Designing a minibinder for a Penicillium Ndc10 domain-containing protein

The binder covers a mostly helical surface of this Ndc10 domain-containing protein, where exposed hydrophobic side chains lie among arginines and glutamates. It is a 94-residue minibinder that meets this surface mainly through its first and fourth helices.

Target sequence: MQQASSIALGTTRADLAGFAMEQYLQWNQMKRTHNFFPHGTSFIPTWLLRYNIIERMGVARPPFSALIVLLNQYQDIPLVNQFIFPELMAMKNRALDLDRHALYSYCEQLISWEEEI

Starting binder: MSSGKLTSRELLKYLIKFAEIPDVDDAVDEFMDFLREFAWDHFSEPQKDRIRSKSAAFDEFEETLDDPEERERASLVFLTILSEAVEEELREQQ

Modelled complex:
């Protein structure tokens, strides 16, 4: 019997909102430099894993807003500042309607860039 | 290097498929399968023991729940616990 797990699971009955808020804050505090993975593992997969979890909890940012959080952490690279941001600006209000699949596609582009350098 | 080491591209492809699983209980099962088949070699034995113990506790606790909303919430908390274990192991490989 695992009593520590029982305490965490007991949250389901009392205060999921508080737990979800903590998970959102942890996700929002993730930093590319603070979650450094020098053995070749990218920041992006763990960032996306946490995003999916808070999305299931109902506290995630919409996909476009989440994409901006991610791209700001990569704004120093030409792919982002010369191509992705201008592309998003050209979409104007259509960018607000980007869905999670668009978010995933940008994640794939960033990982492809990381693997080529 | 290690035969159990995943590339970031492989991990991302898996997480995208994982994100598309609508039922949280099914998502937990799929994540556990991923851990057992692809990521398990990355964990230390103490970490493996913690995951086994938490999985057993979750199974026992879930059996006590009749309310579908309570079951869903329990699965979300357990999924969070699993994701934290993955993040911790990836950090320790540095």
């Amino acid at each position: 019997m695992q009593q520590a797990s029982s305490i965490a699971l007991g949250t389901t009955r009392a205060d999921l909102a508080g737990f979800a808020m903590e998970q959102y804050l942890q996700w929002n505090q993730m930093k590319r430099t603070h979650n450094f993975f020098p053995h070749g593992t990218s920041f992006i997969p763990t960032w996306l894993l946490r995003y999916n979890i808070i999305e299931r909890m109902g506290v995630a940012r919409p996909p476009f807003s989440a994409l901006i959080v991610l791209l700001n952490q990569y704004q120093d690279i030409p792919l982002v500042n010369q191509f992705i941001f201008p592309e998003l600006m050209a979409m104007k209000n259509r960018a607000l309607d980007l869905d999670r699949h668009a978010l995933y596609s940008y994640c794939e582009q960033l990982i492809s860039w990381e693997e080529e350098i | 290097m290690s035969s159990g080491k995943l590339t970031s591209r492989e991990l991302l492809k898996y997480l995208i498929k994982f994100a598309e699983i609508p039922d949280v209980d099914d998502a937990v099962d799929e994540f556990m399968d991923f851990l057992r088949e692809f990521a398990w070699d990355h964990f230390s034995e103490p970490q493996k023991d913690r995951i086994r113990s938490k999985s057993a506790a979750f199974d026992e606790f879930e059996e006590t729940l009749d309310d579908p909303e309570e079951r869903e919430r329990a699965s979300l908390v357990f999924l969070t616990i699993l994701s934290e274990a993955v993040e911790e192991e990836l950090r320790e490989q540095q």

Every structure and outcome here is computed, and none has been tested in the laboratory. Each candidate makes its swaps on the baseline, the best binder up to that point.

Were the binder to carry A19->W and I21->A, how would it fare against the baseline? A19, in helix 1, rests against target N52, and the backbone of loop residue I21 hydrogen-bonds to target R56.

Result: Likely far worse, so the baseline stays. W19 reaches target L48, Y51, R100 and Y104 and hydrogen-bonds to E55, while A21 keeps the backbone bond. Contacts with target S42, T12 and P38 vanish, so the bulky ring may unseat the binder, though either swap could be responsible.

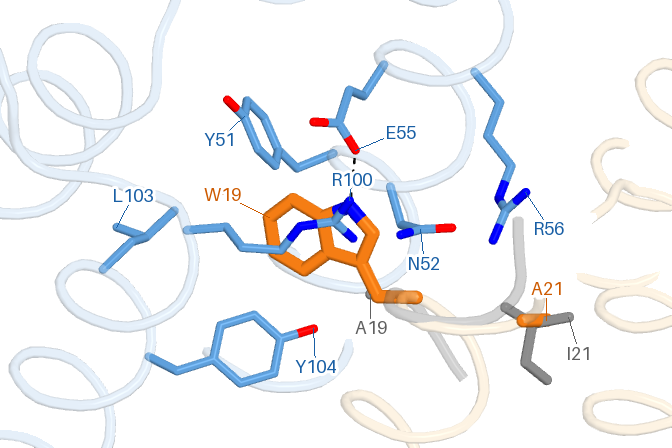
A19->W and I21->A near target N52, R56 and Y104, with old side chains gray, new ones orange and target residues blue. Throughout, dashed lines are the polar contacts of just the one model drawn; the text follows the consensus of the predictions, so the two can differ.

Do F58->L and E87->K give the target a stronger partner? F58, in helix 3, has no lasting hold on the target, while E87, in helix 4, touches target T46 and forms a salt bridge with R50.

Result: No, a weaker one is predicted. L58 meets target A4, but K87 puts a positive charge beside target R50. Repulsion is a plausible cause, even though binder E84 picks up a bridge to that arginine.

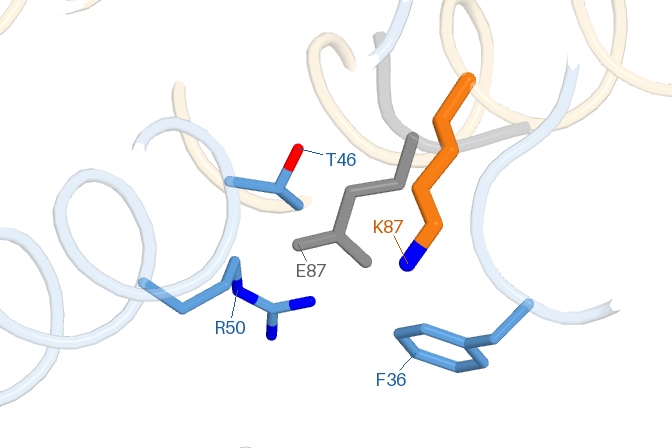
E87->K beside target F36, T46 and R50.

In which direction do E20->I and F61->M shift affinity? E20, in helix 1, only grazes target R100, H101 and Y104, and F61, in helix 3, leans on target L9.

Result: Downward; affinity likely drops. I20 remains at the fringe, M61 adds target S5 and S6, and binder L90 loses target F37. Trading a charge for a hydrophobic group that finds little to pack against may be costly.

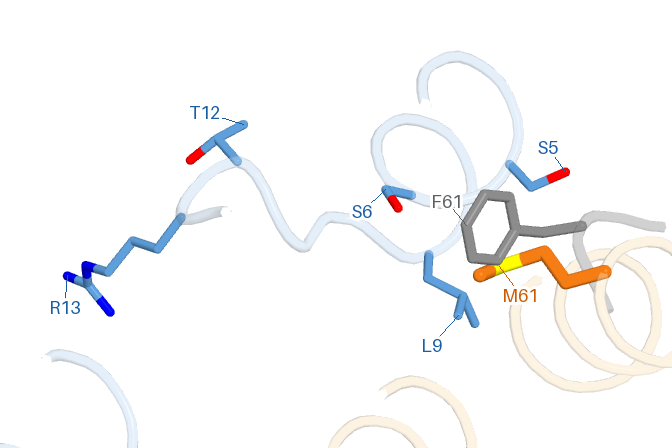
F61->M near target S5, S6 and L9.

Should a variant with E20->F and E60->V bind worse than the baseline? E20 skims target R100, H101 and Y104, and E60, in helix 3, has no regular target partner.

Result: Yes, far worse in the prediction. F20 lies against all of those residues and V60 reaches target M1, while contacts with target S42 and P38 disappear. The contacts do not explain so large a drop.

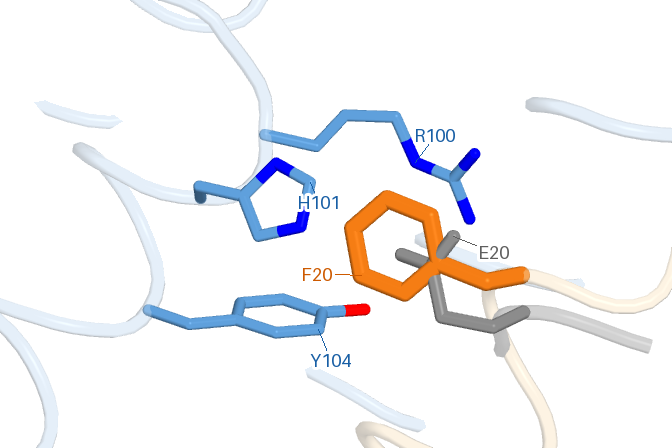
E20->F beside target R100, H101 and Y104.

Do L15->A and E92->A make the binder stick better? L15, in helix 1, sits against target P45 and L49, while E92, in helix 4, stays clear of the target.

Result: Yes, predicted binding improves, and both swaps enter the baseline. A15 touches target L48 and L49, A92 remains out of contact, and binder F31 and S83 let go of target L49. A smaller side chain may let helix 1 settle closer, although the gain belongs to the pair.

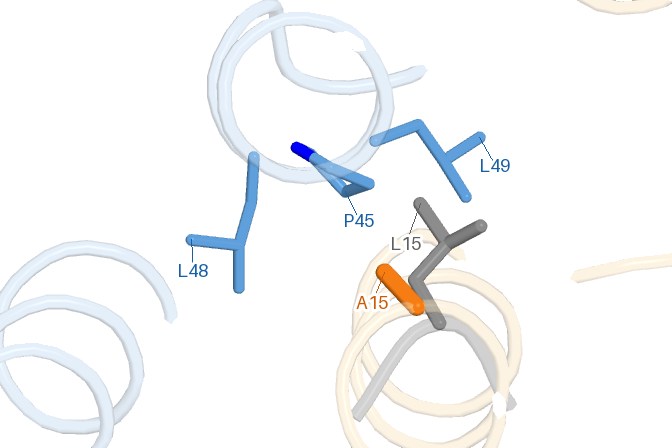
L15->A among target P45, L48 and L49.

How would the binder fare with A74->E and L76->E, both in helix 4? A74 brushes target L9 and T12, and L76 lies against target R56 and M57.

Result: Likely worse than the baseline. E74 only skirts target L9 and R13, and E76 keeps the leucine's neighbours. Neither glutamate forms a salt bridge with the nearby arginines, so nothing obvious repays placing a charge against methionine.

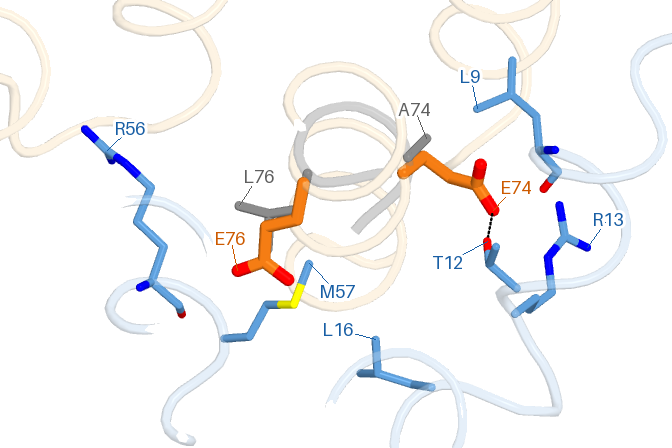
L76->E and A74->E near target R13, R56 and M57.

Would L11->E and F18->L, both in helix 1, make a stronger partner? L11 touches target P45, while F18 covers target L49, N52 and I53 and hydrogen-bonds to R56 through its backbone.

Result: No, a much weaker one is expected. E11 stays by target P45 and gains a hydrogen bond to S42, but L18 retains only the backbone bond. Losing the ring's broad hydrophobic contact probably matters, and the new charge beside proline may add to the cost.

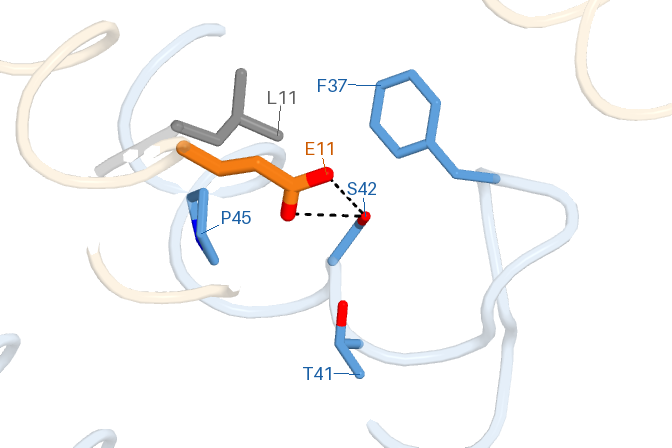
L11->E near target T41, S42 and P45.

Which way does affinity move with I21->A and L76->A? The backbone of I21 bonds to target R56, and L76 rests on that same arginine and on M57.

Result: Downward; affinity likely drops sharply. A21 keeps its bond, but A76 reaches only target M57. Trimming both side chains probably removes support around target R56 and may loosen the binder's own packing.

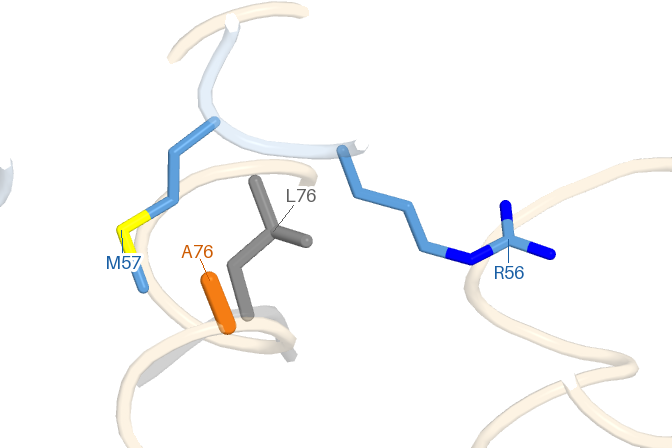
L76->A beside target R56 and M57.

Should E84->P with E87->D, both in helix 4, bind worse? E84 lies loosely near target Q23, Q26 and R50, while E87 touches target T46 and bridges to R50.

Result: Yes, far worse by the prediction. P84 loses touch with the target, and D87 keeps the salt bridge but not the packing. Proline tends to disrupt helices, which could explain why binder L79 and T80 also lose target I53 and F19, respectively.

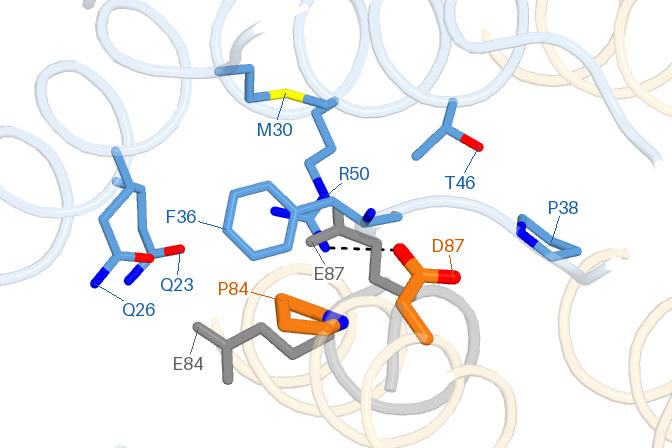
E87->D and E84->P near target Q23, T46 and R50.

Does the binder hold on better with I21->V and K54->F? I21 makes its backbone bond to target R56, and K54, in helix 3, just reaches target S5.

Result: No, predicted binding gets much worse. V21 preserves the bond, and F54 merely brushes target M1, so the contacts explain little. Every candidate that shortens I21 drops steeply, hinting that its side chain supports the loop, but each also carries another swap.

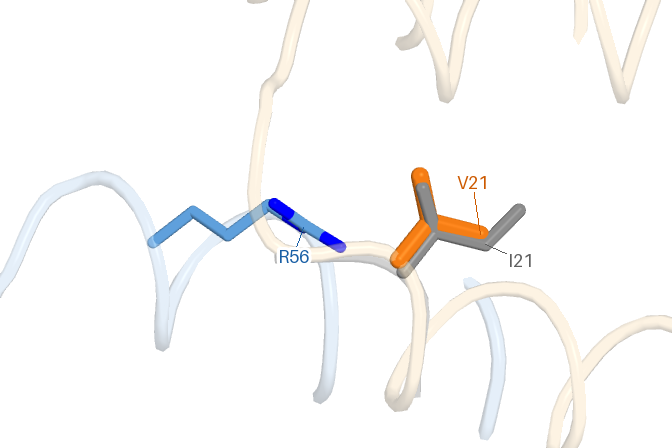
I21->V beside target R56.

Were the binder to carry L79->I and S83->A in helix 4, how would it compare? L79 contacts target I53, and S83 sits lightly against target L49, R50 and I53.

Result: Likely better, and both swaps join the baseline. I79 keeps target I53, A83 stays just within reach of L49 and I53, and binder A15 gains a backbone hydrogen bond to target N52. Alanine favors helices and may suit this hydrophobic patch better than serine, though neither swap is tested alone.

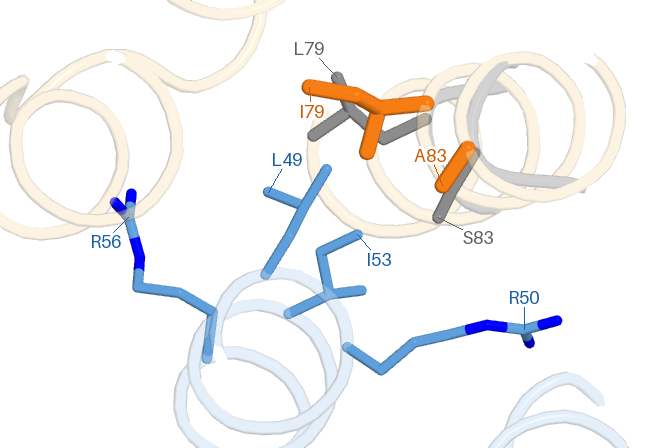
S83->A and L79->I near target L49, R50 and I53.

Do T80->V and E84->D give the target a stronger partner? In helix 4, T80 rests against target F19 and Q23, and E84 now forms a salt bridge with target R50.

Result: No, an equivalent one is predicted, and the baseline stays. V80 touches its neighbours more lightly, and D84 keeps the bridge. Similar shape at one position and the same charge at the other probably preserve the fit.

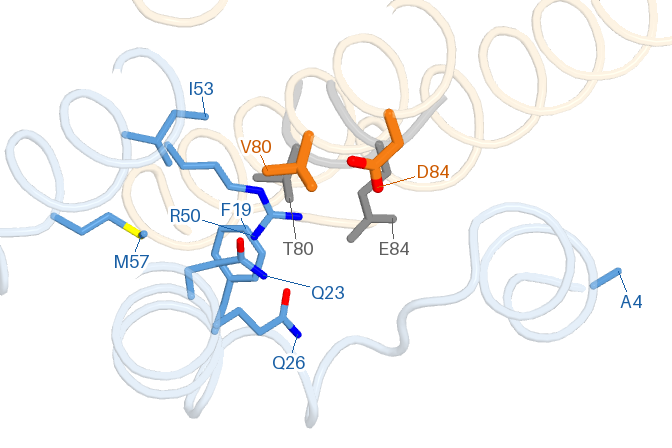
T80->V and E84->D near target F19, Q23 and R50.

In which direction do A19->G and T80->V shift affinity? A19 touches target N52 and now bonds through its backbone to R100, while T80 meets target F19 and Q23.

Result: Downward; affinity likely falls a long way. G19 keeps only glancing contacts, whereas V80 holds its neighbours and adds target I53. Since the previous candidate tolerates V80, suspicion falls on glycine, which removes a methyl group and tends to destabilize helices.

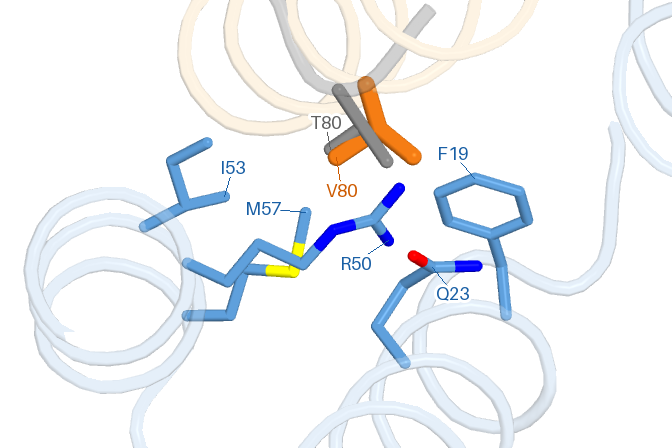
T80->V among target F19, Q23 and I53.

Should F61->I with T80->V bind worse than the baseline? F61 now only grazes target R13, and T80 lies against target F19 and Q23.

Result: No, it should bind about the same, and neither swap is kept. I61 meets target S5 and L9, and V80 again adds I53. The extra contact brings no predicted gain, and the threonine's hydroxyl appears dispensable.

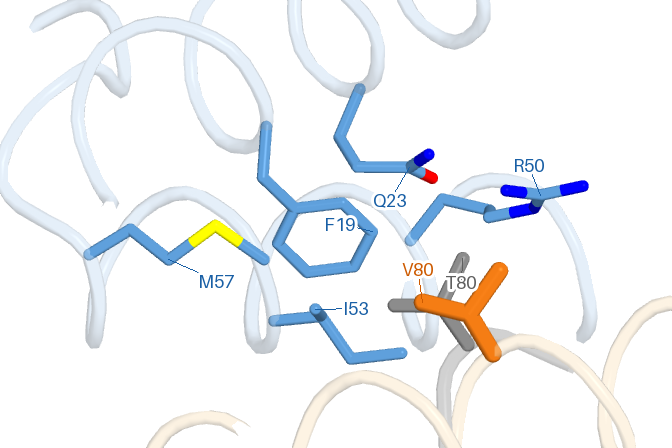
T80->V beside target F19, Q23, R50 and I53.

Do E84->D and Q94->N make the binder stick better? E84 bridges to target R50, and Q94, at the binder's tail, hydrogen-bonds to the backbone of target N35.

Result: No, predicted binding worsens. D84 keeps the bridge, but N94 loses the hydrogen bond and only brushes target H39. D84 is tolerated alongside V80, so the shorter reach of asparagine is the likelier cause.

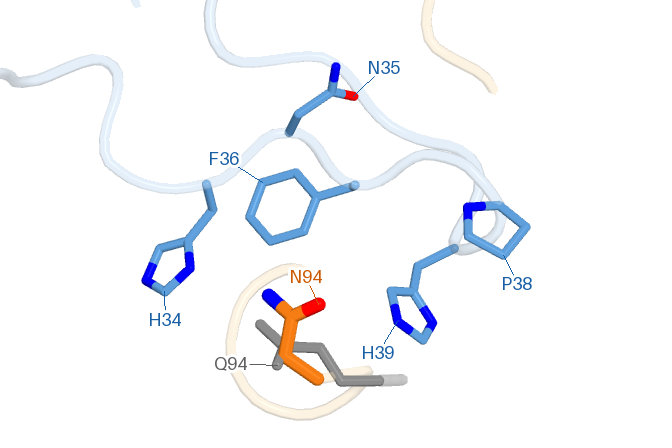
Q94->N near target N35 and H39.

How would the binder fare with A19->G and E70->D? A19 contacts target N52 and bonds to R100, and E70, in helix 4, forms a salt bridge with target R13.

Result: Likely worse than the baseline. D70 keeps the bridge and presses against target R13, while G19 retains its backbone bond but loses the packing with target N52. This second decline with glycine suggests that the methyl group is useful.

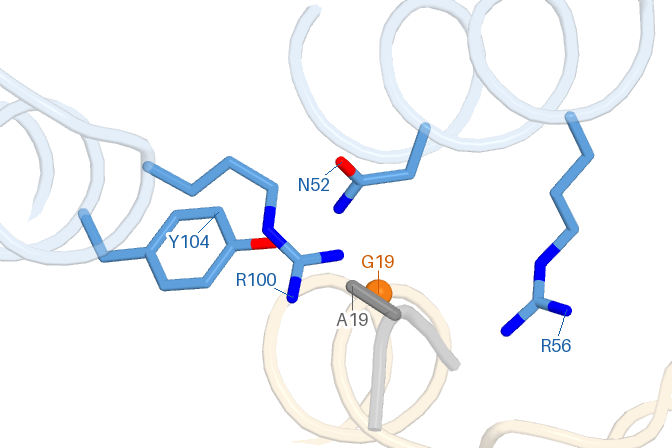
A19->G near target N52, R56 and R100.

Would E20->Y and L65->R make a stronger partner? E20 lightly touches target H101, and L65, in a loop, just reaches target R13.

Result: No, an equivalent one is expected, so the baseline stays. Y20 lies against target R100, H101 and Y104 and hydrogen-bonds to H101, while R65 leaves the interface. Those gains may be offset by the loss of binder A19's contact with target N52 and binder E70's bridge to target R13.

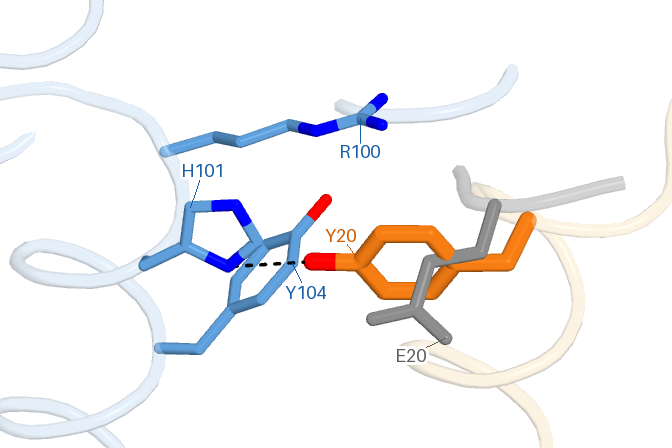
E20->Y beside target R100, H101 and Y104.

The best design overall carries L15->A, L79->I, S83->A and E92->A. It is predicted to bind far better than the starting binder, and its interface is modelled with confidence.

Final binder: MSSGKLTSRELLKYAIKFAEIPDVDDAVDEFMDFLREFAWDHFSEPQKDRIRSKSAAFDEFEETLDDPEERERASLVFITILAEAVEEELRAQQ

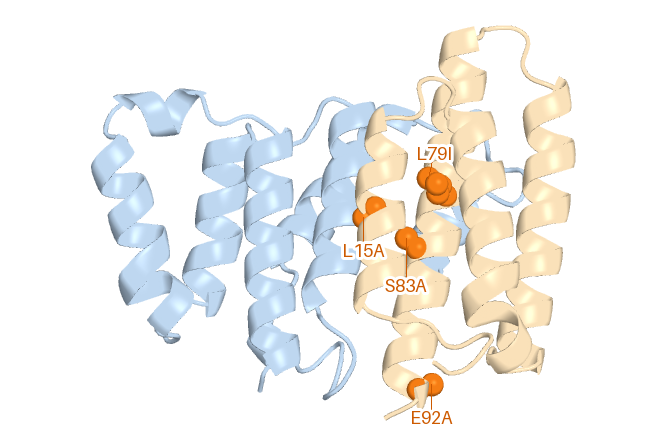
The final complex, with the target pale blue, the binder pale orange and side chains that differ from the start as orange spheres.

What does this target want from a binder? With the caution that all swaps come in pairs, the predictions favor a close hydrophobic fit along target P45, L48, L49, I53 and M57. That means small alanines at binder positions 15, 19 and 83, an aromatic ring at 18, leucine at 11 and 76, and isoleucine at 79. They also favor keeping binder I21, whose backbone bonds to target R56, and accept threonine or valine at 80, against target F19.

Around that patch, the predictions favor acidic binder residues at 70, facing target R13, and at 84 and 87, facing target R50, along with glutamine at 94 to reach target N35. They argue against positive charge beside target R50, glutamate in place of the interface leucines, proline within helix 4, and either glycine or tryptophan at binder position 19. Larger side chains at binder position 20 add contacts without any predicted benefit in these candidates.